The target is a DUF2019 domain-containing protein from Hyphomicrobiales, possibly just one domain of it.

Target sequence: MTKRTRYQDAATSELVALFETITTEQCDASWCWQASRYNRLFGQMVAICDELKSRAGDQRLALLPLLQSENVQVRLMAAIQLLALAPDQARSALESVVASGYMPQVADARGMLRALDEGTYVSQ

The binder is a 126-residue nanobody with this starting sequence: QVQLQESGGGLVQAGGSLRLSCAASGSIFGINAMGWYRQAPGKEREFVAGIYSNGRARYADSVKGRFTISRDNAKNTVYLQMNSLKPEDTAVYYCAVEVSIPGNGRYPGSLLKLYWGQGTQVTVSS

Computed backbone of the complex, before any changes:
């Protein structure tokens, strides 16, 4: 059984809940300097988003409510995934992450905003 | 490639103080944060304190109020002032630096990498 087969059997709502759990754990890992754990969770988040993207209508749109999450990492990861689908809302969420003052999330959000403004990143 | 050199460990009585230092050299661009981990015998390595390039510091709950982290940006050196030491603070203390790296994709700063020092022993006697 591969991790991709596992996600394709889940409902969109279940994948969104799992995305929130994983990115909440990423936040804890980042603040506890657990880089290996953070990176493993990042890979799981990407796999979930790849599955959501493959579904009719690009079901990453179901992540929109997470732009309002109290958790800064949840907001950051959801915003990055929504840049192509809801660019104004995603950019506003990135700006809210910068305003939060939480590192490393501020650095990641600033880097993403800079890459967008300079045209060195094209959202997909 | 970051090289890290720790100093300042040793033996101290409970209630005492020590100051650890760690100097970073080599390819130091892109460092998000510098900080300290510790590992006691038979235990997992745990985060102690970190300080980001913008000056924001974070501490493990077990050391808050007793330890202070600071940074000298001109020397690429991080310091850990450890006050009110307890026997449970006994461990090897590792300097660490955190660098953001691109993931297997197109996102800037999407993954984290830690570089480690060799460690310095701190022993707190009763």
């Amino acid at each position: 059984m591969t991790k991709r087969t596992r996600y394709q059997d889940a409902a969109t709502s279940e994948l969104v809940a799992l995305f929130e759990t994983i990115t909440t754990e990423q936040c804890d890992a980042s603040w506890c300097w657990q880089a290996s754990r953070y990176n493993r969770l990042f890979g799981q988040m990407v796999a979930i988003c790849d599955e959501l993207k493959s579904r009719a209508g690009d079901q990453r749109l179901a992540l929109l409510p997470l732009l309002q999450s109290e958790n800064v990492q949840v907001r950051l990861m959801a915003a990055i995934q929504l840049l192509a689908l809801a660019p104004d809302q995603a950019r506003s969420a990135l700006e809210s992450v910068v305003a939060s003052g939480y590192m490393p999330q501020v650095a990641d959000a600033r880097g993403m905003l800079r890459a967008l403004d300079e045209g060195t990143y094209v959202s997909q | 490639q970051v090289q890290l050199q720790e100093s300042g460990g040793g033996l101290v009585q409970a209630g005492g103080s020590l100051r650890l230092s760690c100097a970073a050299s080599g390819s130091i661009f892109g460092i998000n944060a510098m900080g300290w981990y510790r590992q006691a015998p038979g235990k997992e390595r745990e985060f102690v304190a970190g300080i980001y390039s913008n000056g924001r510091a974070r501490y493990a709950d077990s050391v808050k109020g007793r330890f202070t982290i600071s940074r000298d940006n001109a020397k690429n050196t991080v310091y850990l002032q450890m006050n009110s030491l307890k026997p449970e603070d006994t461990a090897v203390y590792y300097c660490a630096v955190e660098v953001s790296i691109p993931g297997n994709g197109r996102y800037p700063g999407s993954l984290l990498k830690l570089y480690w020092g060799q460690g310095t022993q701190v022993t707190v006697s009763s």

The site spans helices and loops. At the outset, the nanobody gathers A33, Y37, F47, Y52, A96 and L114 around the target's loop residue W33, while its CDR3 lies against a helical surface that includes target A35, Y38, N39 and F42. Numbering is sequential along each chain and follows no antibody scheme. All structures and binding outcomes here are computed rather than measured.

## Variant 1: P108R

For the P108R variant, predicted affinity rises relative to the starting design. In CDR3, the proline rests on target M112; the arginine instead lies against target V46 and forms a salt bridge with D50. Its reach and positive charge probably explain the gain, although contacts elsewhere also rearrange. This becomes the working design.

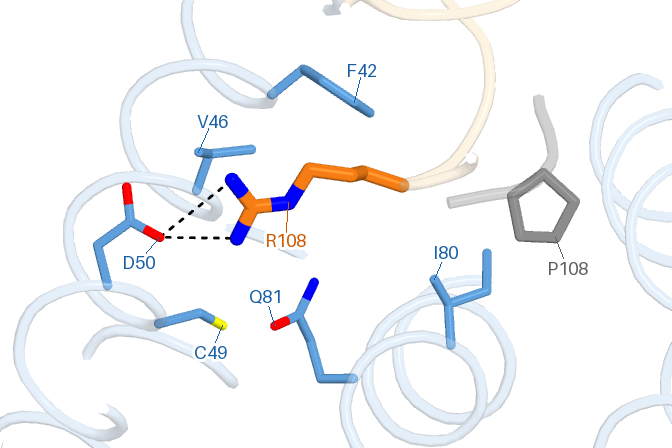
P108R near target F42, V46 and D50, with the old binder overlaid on the new pose, the old side chain gray, the new one orange and target residues blue. Throughout, dashed lines are the polar contacts of just the one model drawn; some don't hold up in repeat predictions, and the text doesn't count them.

## Variant 2: G50Y+G109H

With G50Y+G109H, the nanobody is predicted to bind far more weakly than the working design. Both glycines only graze the target. The CDR2 tyrosine adds packing on target W33 and a hydrogen bond to the W31 backbone, while the CDR3 histidine merely brushes target D108. The pose shifts, suggesting that the added bulk does not fit at one or both positions.

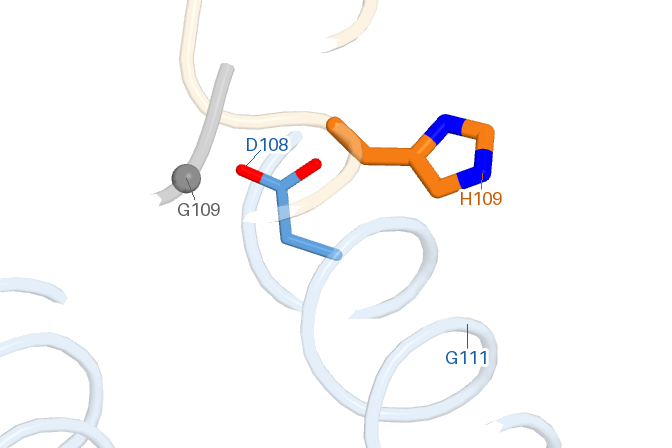
G109H beside target D108 and G111, with the old binder overlaid on the new pose.

## Variant 3: G109S

In the G109S variant, the modelled interaction is greatly weakened. The glycine skims target F42, M77, I80 and D108. Serine settles against F42, but neighboring binder R108 loses target V46 and the D50 salt bridge. The loop may need glycine's small size or backbone freedom here.

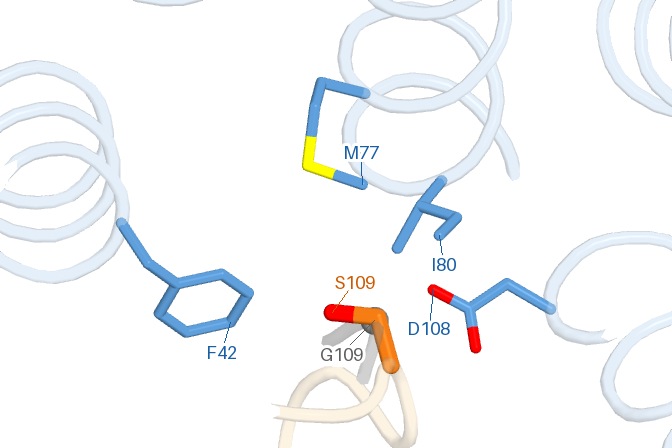
G109S among target F42, M77, I80 and D108.

## Variant 4: N32D+A96G

For N32D+A96G, predicted affinity falls sharply. In CDR1, asparagine sits against target M103 and P104, whereas aspartate makes only glancing contact. Removing the methyl group of binder A96 loosens contact with target W33. Either a charge beside a nonpolar patch or the lost packing could be responsible.

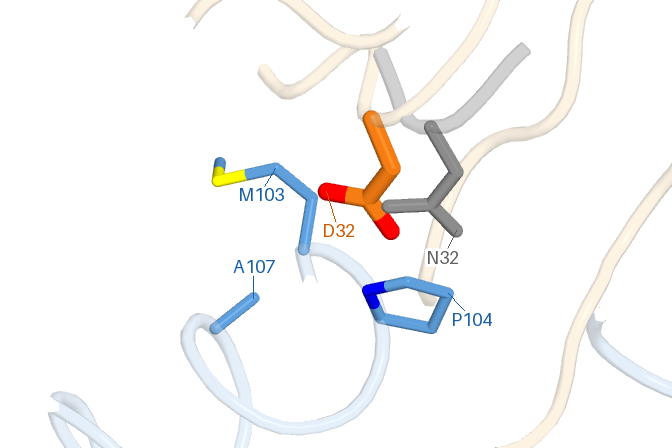
N32D near target M103, P104 and A107.

## Variant 5: G35S+L111A

The G35S+L111A binder is expected to bind far more weakly than the working design. Beforehand, binder G35 lies just within reach of target W33, and binder L111 covers target N39 and F42. The variant has no reliable pose, so crowding near W33 and lost leucine packing remain conjectures.

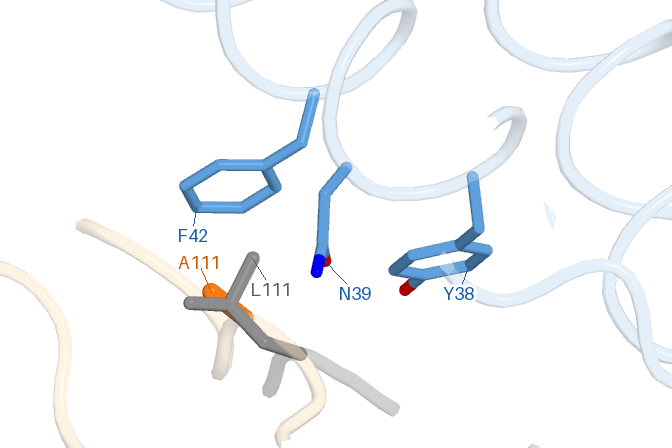
L111A with target Y38, N39 and F42.

## Variant 6: L112F

In the L112F variant, the computed interaction is much weaker. This CDR3 leucine fits among target S30, A35, Y38 and P104. Phenylalanine keeps the backbone hydrogen bond to target N39 but trades S30 and P104 for W33 and Q34, and binder Y52 loses its hold on target W31. The larger ring seems to disturb the surrounding fit.

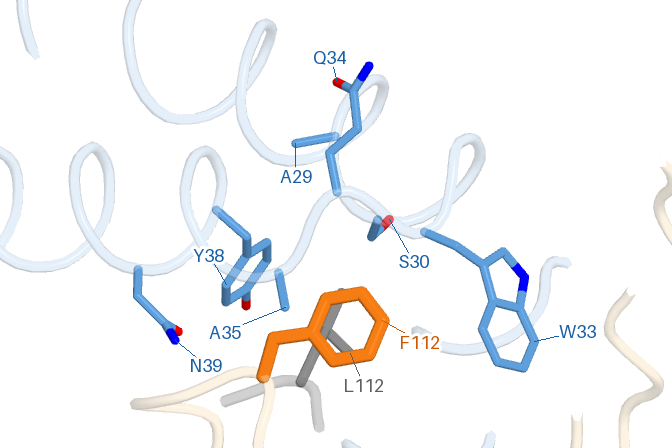
L112F among target S30, W33, Q34, A35, Y38 and N39.

## Variant 7: Y107L+G109Y

For Y107L+G109Y, predicted affinity drops steeply. Binder Y107 rests on target M112 and Y121 in the working design, but the variant cannot be placed with confidence. Since even serine is costly at binder position 109, tyrosine there is a plausible cause.

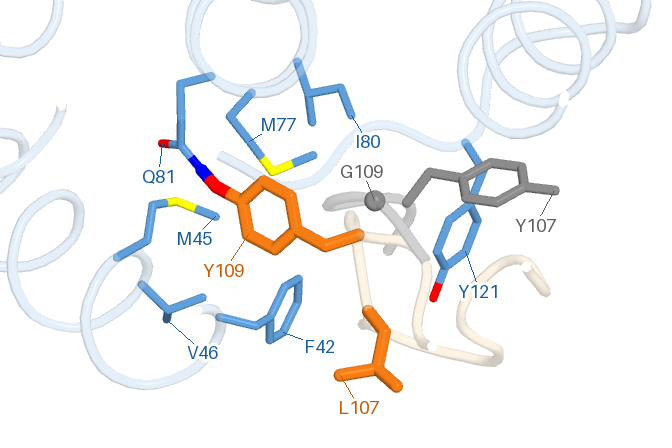
Y107L+G109Y with target F42, M77, I80 and Y121.

## Variant 8: Y52I+L111F

With Y52I+L111F, predicted binding is weaker than in the working design. Isoleucine in CDR2 still touches target W31 but lacks the tyrosine's hydrogen bonds to the S30 and W31 backbone. Phenylalanine keeps the leucine's contact with target N39 and loses F42. Either loss may matter, and new contacts from binder F29 and S53 apparently do not compensate.

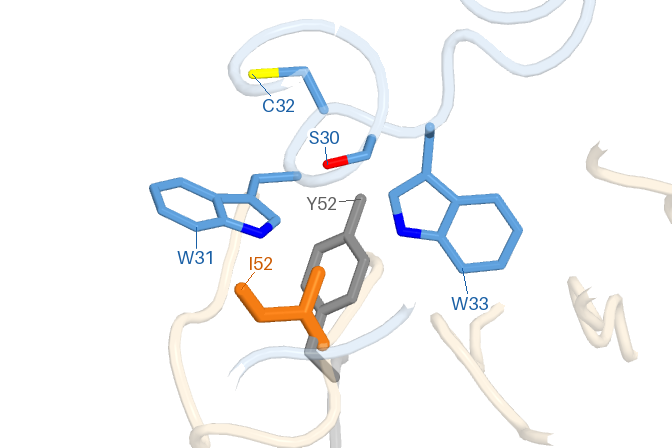
Y52I beside target S30, W31, C32 and W33.

## Variant 9: G30N+Y107D

In the G30N+Y107D variant, the modelled interaction is roughly preserved. The CDR1 asparagine reaches target A107, where glycine has no stable contact. The aspartate gives up target M112, keeps Y121, and adds Q124 and a backbone hydrogen bond to Q81. Gains and losses may cancel, and neither edit is kept.

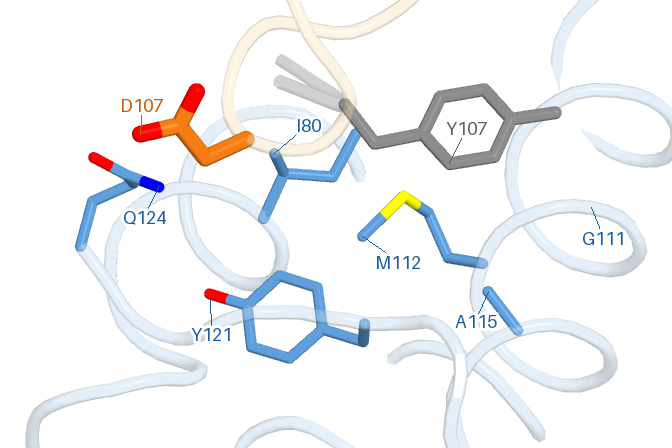
Y107D near target M112, Y121 and Q124.

## Variant 10: Y52F+G103A

For Y52F+G103A, predicted affinity rises. Without the hydroxyl, binder residue 52 gives up its hydrogen bonds, but its ring now meets target W33 and M103 as well as W31. In CDR3, alanine reaches target F42 from a position that had no steady partner. Both changes plausibly improve nonpolar packing, though their shares cannot be separated. Both enter the working design.

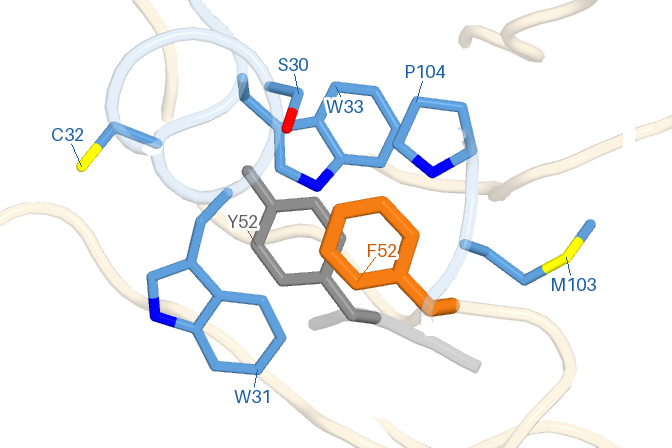
Y52F among target S30, W31, W33 and M103.

## Variant 11: Y107N+G109S

The Y107N+G109S binder is predicted to bind far more weakly than the working design. Asparagine leaves target M112 for I80 and a hydrogen bond to Q81. Serine again presses on target F42, and binder S110 loses its backbone hydrogen bond to target D108. This echoes the disturbance from G109S alone, leaving the effect of Y107N unclear.

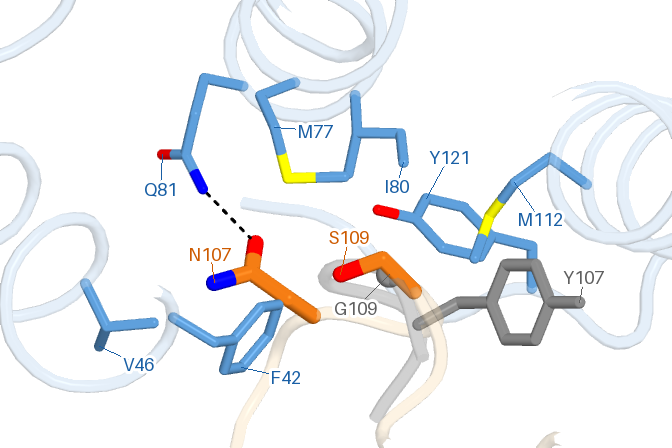
Y107N+G109S with target F42, I80, Q81 and M112.

## Variant 12: F29S+L114Y

In the F29S+L114Y variant, the computed interaction is strengthened. The CDR3 tyrosine retains the leucine's packing on target W33, adds A35, and hydrogen-bonds to the W33 backbone. Binder position 29 has no lasting contact in either form. The contacts point to the tyrosine, which offers both a ring and a hydroxyl, but it is not tested alone. Both edits are carried forward.

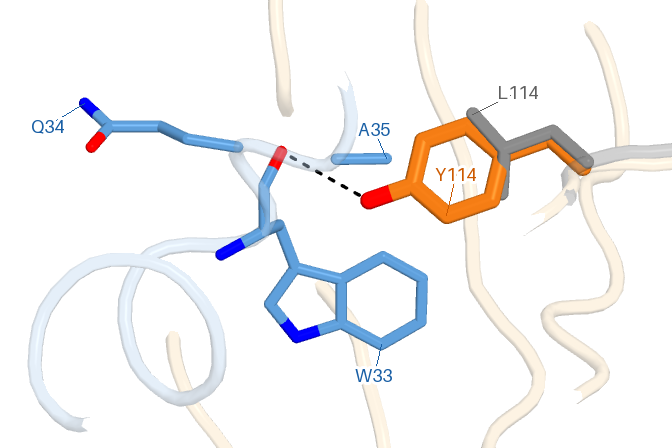
L114Y beside target W33, Q34 and A35.

## Variant 13: R108P+Y114L

For R108P+Y114L, which restores two starting residues, predicted affinity falls. Proline touches target Y121 in place of the D50 salt bridge. Leucine still covers target W33 and A35 but cannot supply the tyrosine's hydrogen bond. The result is consistent with one or both polar links being useful.

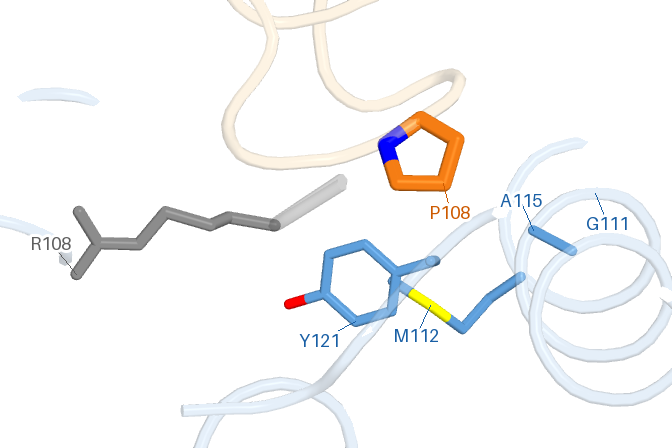
R108P near target M112, A115 and Y121, with the old binder overlaid on the new pose.

## Variant 14: S53H+A103P

With S53H+A103P, the nanobody is expected to bind about as strongly as the working design. The CDR2 histidine makes fuller contact with target M103 than serine does, while proline loses the alanine's contact with target F42. One may offset the other, and neither is adopted.

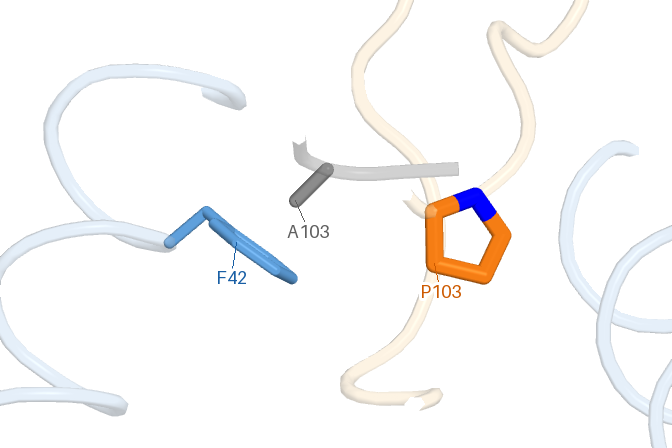
A103P with target F42.

## Variant 15: R58H+S110T

In the R58H+S110T variant, the predicted interaction is essentially unchanged. In CDR2, histidine keeps the arginine's contact with target C32 and exchanges W31 for W33. Threonine lies against target D108 and still hydrogen-bonds to it, though the serine's backbone bond is gone. These look like even trades, and the working design stands.

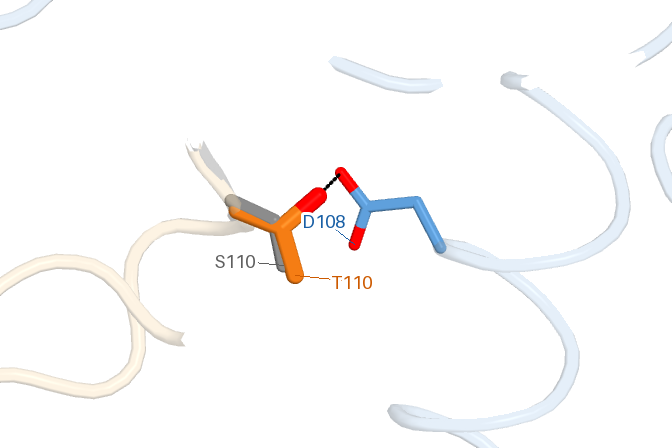
S110T beside target D108.

## Variant 16: F52V

For F52V, predicted affinity falls a long way. Phenylalanine spans target W31, W33 and M103, whereas valine holds no consistent contact. A short, branched side chain appears unable to fill this space, despite being hydrophobic.

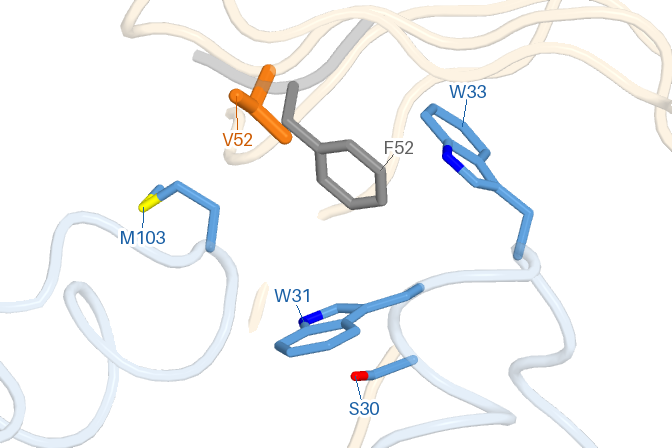
F52V with target W31, W33 and M103.

## The final design and what the target wants

The best design is variant 12, which carries F29S+Y52F+G103A+P108R+L114Y. It is predicted to bind far better than the starting nanobody, and its interface is modelled with confidence.

Final sequence: QVQLQESGGGLVQAGGSLRLSCAASGSISGINAMGWYRQAPGKEREFVAGIFSNGRARYADSVKGRFTISRDNAKNTVYLQMNSLKPEDTAVYYCAVEVSIPANGRYRGSLLKYYWGQGTQVTVSS

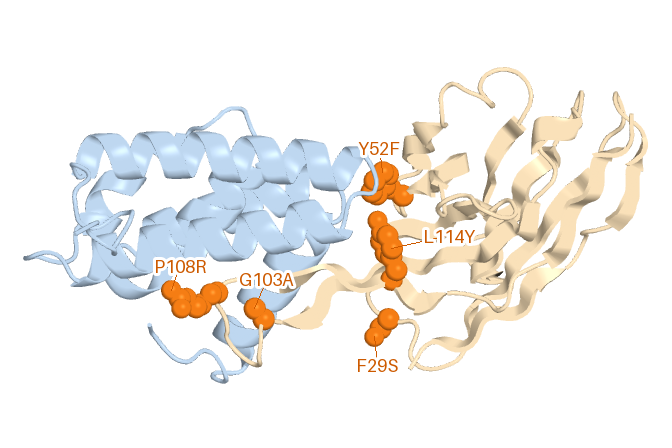
The final complex, with the target pale blue, the binder pale orange and side chains that differ from the start as orange spheres.

The predictions favor a binder that encloses target W33 in aromatic side chains, here Y37, F47, F52 and Y114, with both tyrosines also bonding to its backbone. The evidence for a ring is clearest at binder position 52, which also covers target W31 and M103.

Along the helices, they favor a long, positive side chain at binder position 108 to meet target D50, and a small hydroxyl-bearing one at 110 for target D108. Binder leucines 111 and 112 suit the surface from target A35 to F42. Binder A103 adds a contact there, though its own contribution is unresolved.

The predictions argue most consistently against replacing binder G109, since every variant that does so fares far worse. They also discourage shrinking binder F52 to valine or enlarging L112 to phenylalanine. N32D, G35S, G50Y, A96G and the edits to L111 deserve caution, although each appears only as part of an unfavorable pair.